# Reading a nanobody interface on a DUF2513 protein

The starting design is a 125-residue nanobody whose three binding loops, the CDRs, rest on the helical C-terminal portion of a DUF2513 domain-containing protein from Rhodobacterales. Every structure and binding effect described here is computed, and none has been measured.

Target sequence: MPKRDLERLRAILFKAESIDINEDDYVSGYIDMMSDLSAEDAYQLLLMRDAGLIEGKDAGLGLFRITNAGHDFLDAVRDEGIWEKTKSRIVKAGGSATLDVVKEIAVSLISRAVLG

Starting nanobody: QVQLQESGGGTVQPGGSLKLSCSAAPERTSSIIAMGWFRQAPGQEREFVAGIIRVGSKTYYADSVKGRFTISRDNAMNAVYLQMNSVKAEDTAVYYCAALTNVGTGRGVDAYDYWGQGTQVTVSS

The predicted pose of the binder on its target:
Amino acid sequence: MPKRDLERLRAILFKAESIDINEDDYVSGYIDMMSDLSAEDAYQLLLMRDAGLIEGKDAGLGLFRITNAGHDFLDAVRDEGIWEKTKSRIVKAGGSATLDVVKEIAVSLISRAVLG
Amino acid sequence: QVQLQESGGGTVQPGGSLKLSCSAAPERTSSIIAMGWFRQAPGQEREFVAGIIRVGSKTYYADSVKGRFTISRDNAMNAVYLQMNSVKAEDTAVYYCAALTNVGTGRGVDAYDYWGQGTQVTVSS
């Protein structure tokens, strides 16, 4: 019974960011994450592709690139303080949010800190 | 720790232009969430001028500089710039670069955890 798992999704994006581009297919910019991919992880990759955070027809197999939107999402939720506050707001709002809404919450928290 | 170095300060005539730069040490720049420019004139509190966040490179401006100043950054957030156009006498101040690396409870000036030494901008006829 696979579900959107924000913690797992965030962890997968961090792991993907650390992986070098595949030398055999550097034109596409794809990374190769196939060797450590669980079924739960593959499902999160498919959800991220649906949301435009990653790109690749074989993304569910672990072959993909992170899009600009994916990098923006990762940057928005990278700070642990932001991430904890973002999760808290999601819980208060009923415990569920789309990835776009998650990003918007995180950006709003950053913006309020910047502006004062 | 993040070290910030401002440059580009100097004297400029009213209506003129000046570009400030701020660079950050590369080893620590991946933790930077936002960078900003503040300024302080003698006898006044340090005030927000402009800010830019890493996510989507969103920019924010104090009302007093909107339409005249532009903040920008390089892709890695290793440097940020403040393009100052149509400068006025009221823009005379020490300009400080600041970085926000952790979101705590602080806001505005109190939210930024690293600061440069400042660079003087003087607008004079």

Numbering runs sequentially along each chain, without an antibody scheme. The target offers a largely hydrophobic stretch at the end of its last helix: Ile110, Ala113, Val114 and Leu115. The binder surrounds it with Phe48, Ile53, Tyr60, Leu100 and Tyr112, while binder Gly108 makes a backbone hydrogen bond with target Ala113.

Nearby, binder Arg54 and Val55 lie along the helix bearing target Asp72, Asp75 and Ala76. Binder Ile33 reaches target Asp79 and Ile110, and binder Val103 touches target Ile82. Each mutant is built on the running best and compared with it.

## The loops around target Asp75 and Asp79

What does V103Y do in CDR3? The modelled interface improves, and this mutant becomes the running best. Valine touched only target Ile82, whereas tyrosine also covers Gly81 and Leu109 and hydrogen-bonds to Asp79 through backbone. The broader coverage probably outweighs the hydrogen bonds lost from binder Gly104 and Tyr112.

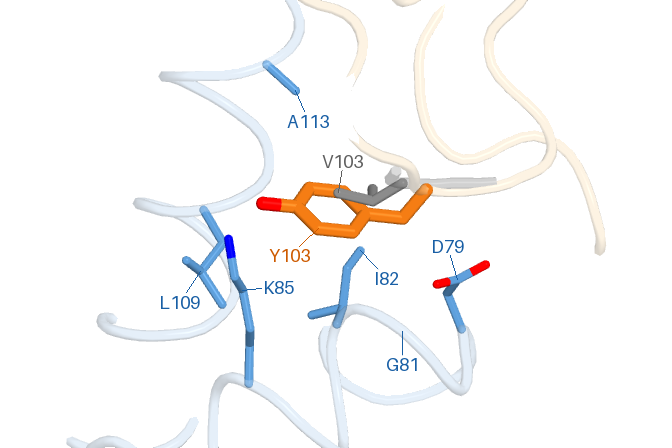
V103Y beside target Asp79, Gly81, Ile82 and Leu109, with the old side chain gray, the new one orange and target residues blue. Dashes in these pictures mark polar contacts in a single prediction; some don't hold up in repeat predictions, and the text doesn't count them.

How does V55H/N102R fare? It underperforms in silico and is dropped. Binder His55 gains a hydrogen bond to the backbone of target Asp72 and reaches Lys103, but gives up valine's contact with Asp75. Binder Arg102 only grazes target Asp79, as asparagine did, so its charge finds no firm partner. Either change could be responsible.

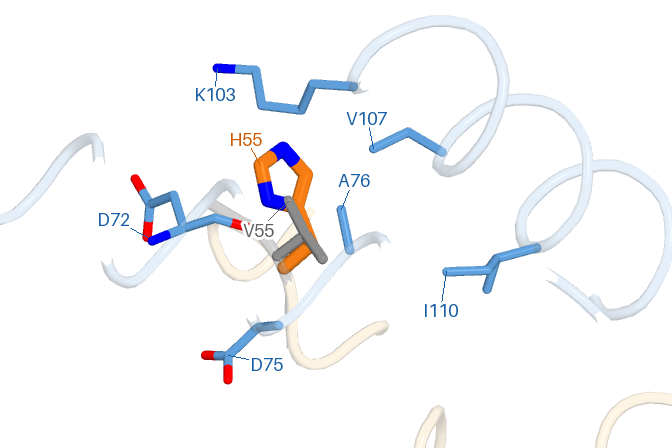
V55H among target Asp72, Asp75, Ala76, Lys103 and Val107.

What about two aromatics, S30F/R54W? The modelled interaction is about as strong as before, so the running best stays. Neither ring settles against the target, and binder position 54 loses its contact with target Asp75. Added hydrophobic bulk presumably offers little without a surface to cover.

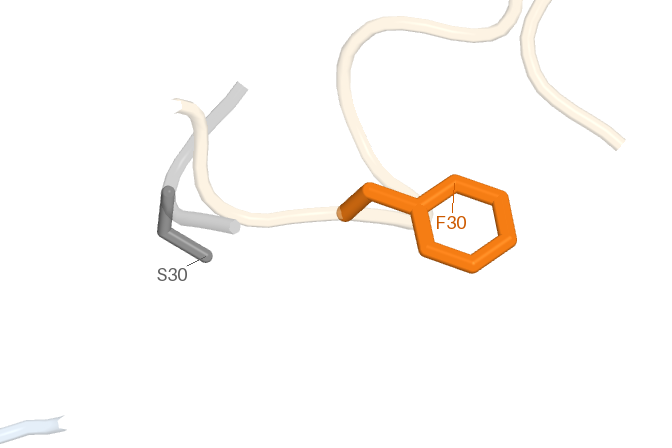
S30F with the old binder laid onto the new pose, and no target residue near enough to draw.

## The flanks of target Ile110 and Val114

Does I33V/Y112F make a difference? The modelled interface deteriorates sharply, and both changes are discarded. Binder Val33 still meets target Asp79, Ile82 and Ile110, and binder Phe112 still meets target Val114. Binder Phe48 loses target Leu115, but the contacts hardly explain so large a drop.

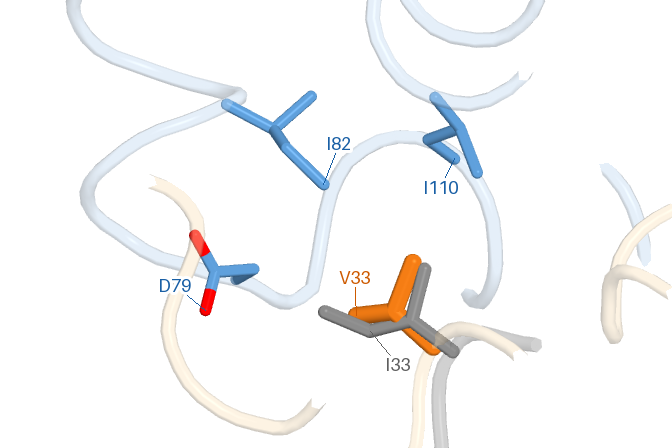
I33V next to target Asp79, Ile82 and Ile110.

And the pairing I33V/A111S? This mutant underperforms badly in silico and is set aside. It has no reliable predicted pose. In the running best, binder Ile33 lies against target Asp79, Ile82 and Ile110, and binder Ala111 against target Ala113. Valine's appearance in both mutants suggests that shortening position 33 is costly, though it is never tested alone.

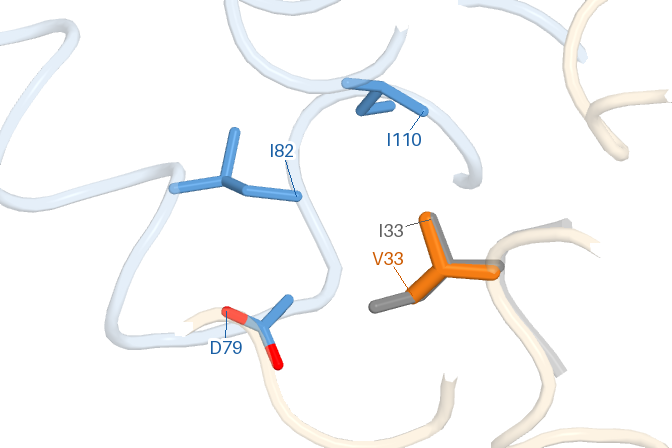
I33V with target Asp79, Ile82 and Ile110.

What happens with G56V/Y103V? The modelled interaction gets much weaker, and the running best is unchanged. The complex cannot be placed with confidence. The mutant removes the ring covering target Gly81, Ile82 and Leu109, and adds a branched side chain where binder Gly56 skimmed target Asp72. Lost coverage and a constrained loop are both plausible causes.

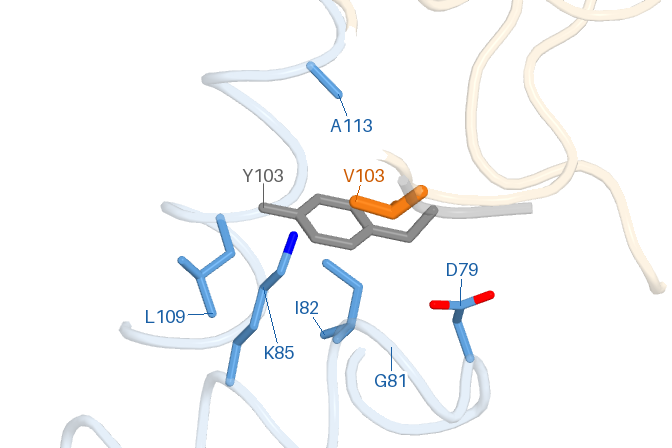
Y103V near target Asp79, Gly81, Ile82, Lys85 and Leu109.

Where does I33M/Y60F lead? It outperforms in silico, and both changes carry forward. Binder Met33 keeps target Asp79 and Ile110 but releases Ile82. Binder Phe60 cannot make tyrosine's hydrogen bond to target Ser111, yet it touches Val114 as well as Ser111 and Leu115. Either flexible methionine or the less polar ring might fit the helix better.

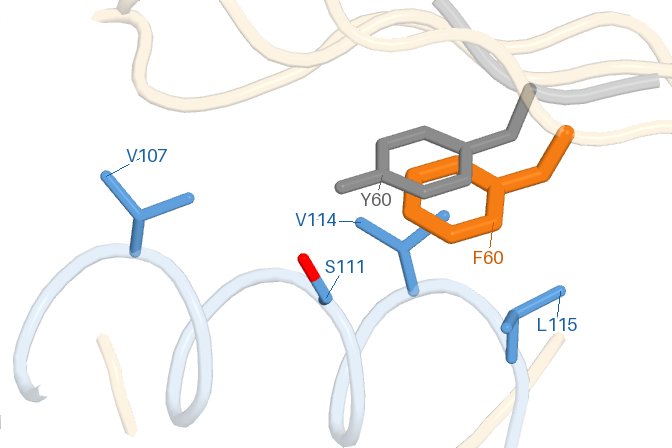
Y60F beside target Ser111, Val114 and Leu115.

What comes of F60Y/L100F/T105N? The modelled interaction gets stronger, making this the running best. Binder Leu100 had only brushed target Ala113 and Val114, while phenylalanine packs against both and Ile110. Binder Tyr60 regains its hydrogen bond to target Ser111, and binder Asn105 makes no lasting contact. A ring filling out the hydrophobic patch is an appealing explanation, although the three changes are not separated.

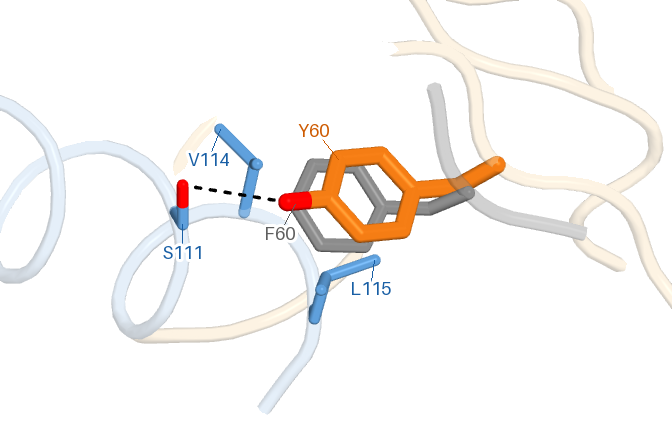
F60Y with target Ser111, Val114 and Leu115.

How does Y60E/F100L compare? The modelled interface deteriorates, so binder Tyr60 and Phe100 stay. Leucine holds target Val114 but loses Ile110 and Ala113. Glutamate loses the hydrogen bond to target Ser111 and puts a charge beside nonpolar Leu115. Both changes plausibly hurt, despite some extra packing by binder Tyr103 and Ala111.

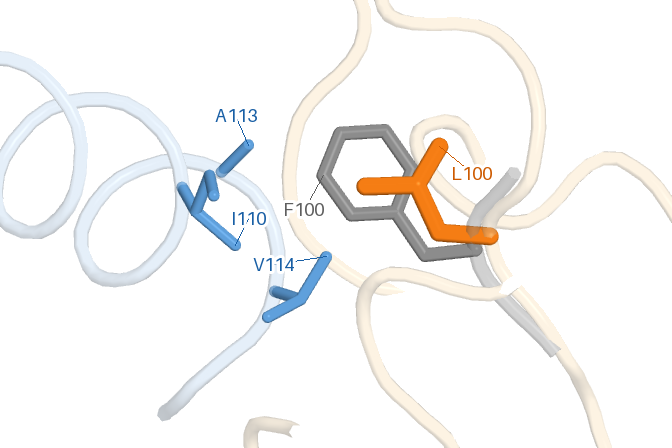
F100L facing target Ile110, Ala113 and Val114.

## CDR3 and its surroundings

What does Y103V do on its own? The modelled interaction becomes far weaker, and tyrosine is retained. Valine touches target Gly81, Ile82 and Lys85, but loses Ala113 and the backbone hydrogen bond to Asp79. Binder Ser30 also loses its backbone hydrogen bond to target Arg78, and binder Arg107 sits near the like-charged target Arg112. This single change shows that tyrosine matters to the prediction, perhaps by steadying its neighbours too.

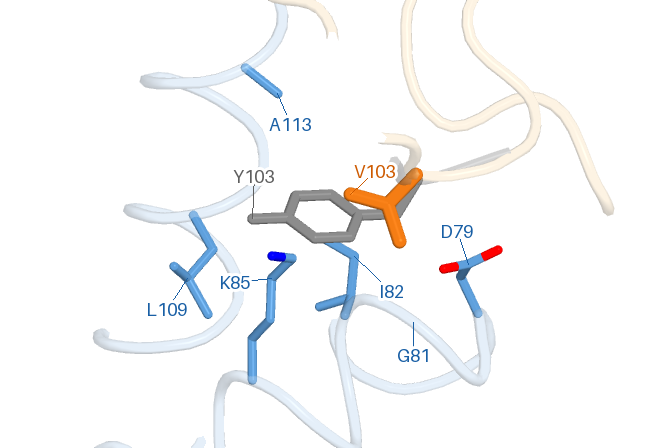
Y103V among target Asp79, Gly81, Ile82, Lys85 and Ala113.

What is the effect of N102S/G106Y? In silico it underperforms by a wide margin, and it is not kept. The nanobody docks differently: binder positions 102 and 106, formerly just within reach of target Asp79 and Ala113, now graze target Gly60 and lean on target Met34, respectively. Replacing glycine with a large ring may disturb the loop shape that suited the original site.

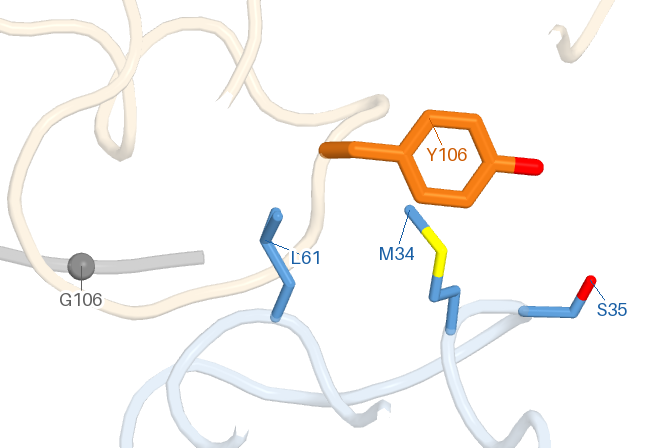
G106Y near target Met34, Ser35 and Leu61, with the old binder laid onto the new pose.

How about A34I/R54H/R107D? The modelled interface deteriorates greatly, and none of these changes survives. No trustworthy pose emerges. Binder Arg107 had hydrogen-bonded to the backbone of target Arg112, binder Arg54 had rested on target Asp75, and binder Ala34 lay at the fringe of target Val114. Aspartate might seem a natural partner for target Arg112, but any benefit is invisible in this combination.

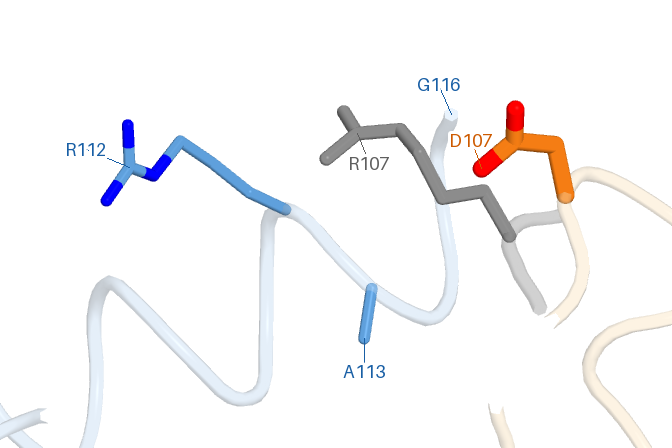
R107D laid onto the earlier design's pose, near target Arg112, Ala113 and Gly116.

## The framework-side face of the loops and their rim

What does G51V/V109A bring? The modelled interface improves, and the mutant takes over as the running best. Binder Gly51 had no persistent contact, whereas valine reaches target Val114. Binder position 109 stays clear of the target with either residue. Filling a small hydrophobic gap is the likelier explanation, though alanine could help indirectly.

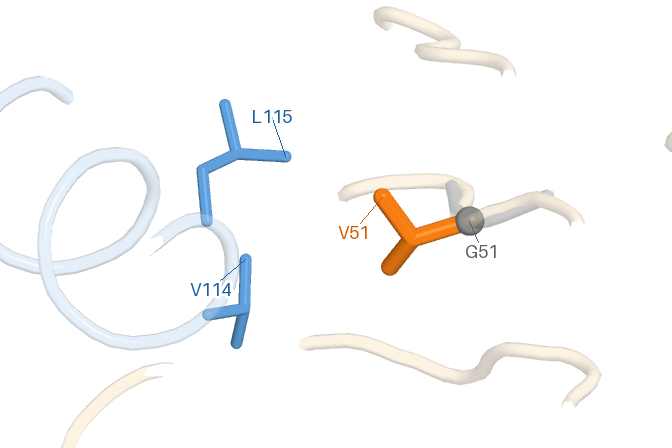
G51V beside target Val114 and Leu115.

How does S30W/Y103N perform? The modelled interaction gets weaker, and the mutant is discarded. Binder Trp30 only skims target Arg78, without serine's backbone hydrogen bond. Binder Asn103 drops out of steady contact, leaving behind tyrosine's packing on target Gly81, Ile82 and Ala113. Binder Asn102 picks up a hydrogen bond to target Asp79, apparently too little to compensate.

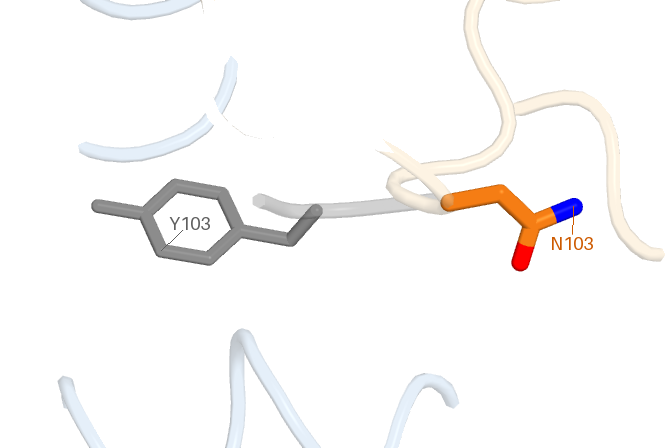
Y103N with the old binder laid onto the new pose, and no target residue close enough to show.

What follows from A34Y/Y60S? It underperforms heavily in silico, leaving the running best in place. Its pose is too uncertain to read. Tyrosine may crowd the spot where binder Ala34 just reaches target Val114, while serine at binder position 60 is probably too short to cover target Leu115.

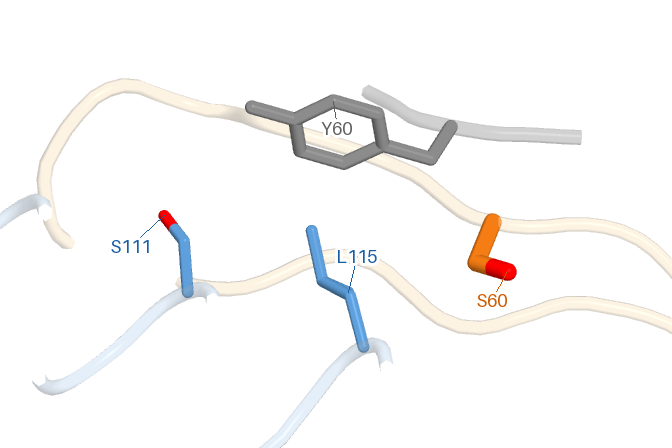
Y60S near target Ser111 and Leu115.

What about Y103V/R107V? The modelled interface deteriorates, and neither change is adopted. This time binder Val103 keeps the backbone hydrogen bond to target Asp79 and the contacts with Gly81 and Ile82, but loses Ala113. Binder position 107 also leaves target Ala113, shifting to Gly116. That hydrogen bond alone therefore seems insufficient, and tyrosine's reach may matter more.

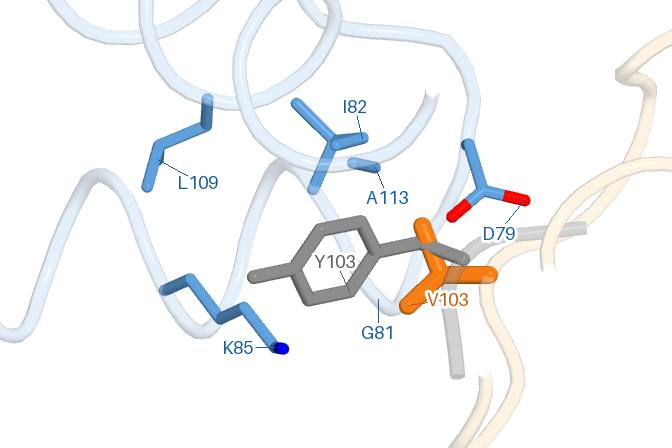
Y103V against target Asp79, Gly81, Ile82 and Ala113.

And S30N/Y112L? The modelled interaction weakens drastically, so both are rejected. No dependable pose is found. The changes affect binder Ser30, with its backbone hydrogen bond to target Arg78, and binder Tyr112, which rests on target Val114. Losing the ring may loosen that packing, but the two effects cannot be told apart.

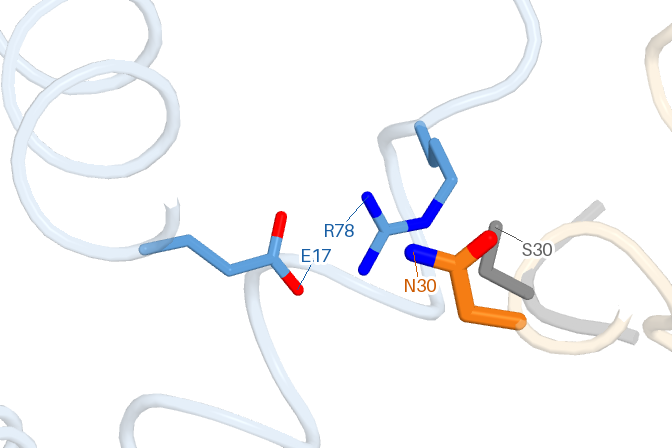
S30N laid onto the earlier design's pose, near target Glu17 and Arg78.

## The whole interface

The best design overall is the G51V/V109A mutant, which differs from the start by I33M/G51V/L100F/V103Y/T105N/V109A. It far outperforms the starting nanobody in silico, with a confidently predicted interface.

Final nanobody: QVQLQESGGGTVQPGGSLKLSCSAAPERTSSIMAMGWFRQAPGQEREFVAVIIRVGSKTYYADSVKGRFTISRDNAMNAVYLQMNSVKAEDTAVYYCAAFTNYGNGRGADAYDYWGQGTQVTVSS

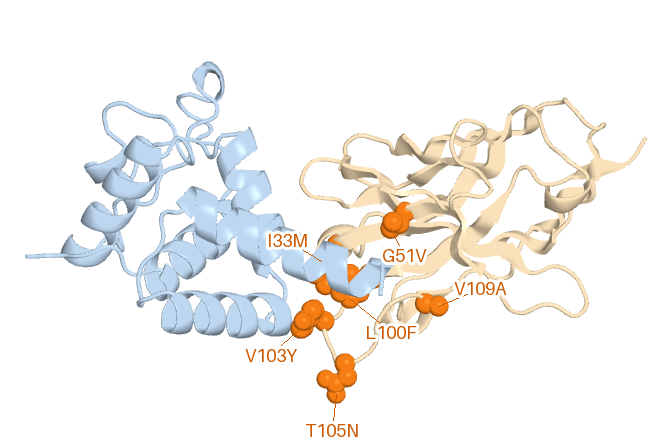
The whole final complex, with the target pale blue, the binder pale orange and side chains that differ from the start as orange spheres.

The predictions favor close hydrophobic coverage of target Ile110, Ala113, Val114 and Leu115. On the binder, that means Phe100, a compact Val51, Ile53, Tyr112 and an aromatic ring at position 60, where both tyrosine and phenylalanine appear in improved designs. The best-supported preference, and the only one tested alone, is tyrosine over valine at binder position 103, spanning target Gly81, Ile82 and Ala113.

Around that core, the favored design uses binder Met33 to bridge target Asp79 and Ile110, and binder Val55 to sit between target Ala76 and Val107. It also keeps backbone hydrogen bonds from binder Ser30, Tyr103 and Gly108 to target Arg78, Asp79 and Ala113, respectively.

The predictions disfavor smaller side chains at binder position 103. More tentatively, because these changes came in combination, they argue against valine at 33, small or charged residues at 60, replacing Tyr112, and adding bulk at Ala34, Gly56 or Gly106. Larger side chains look useful where they meet a nonpolar target surface and have room to fit.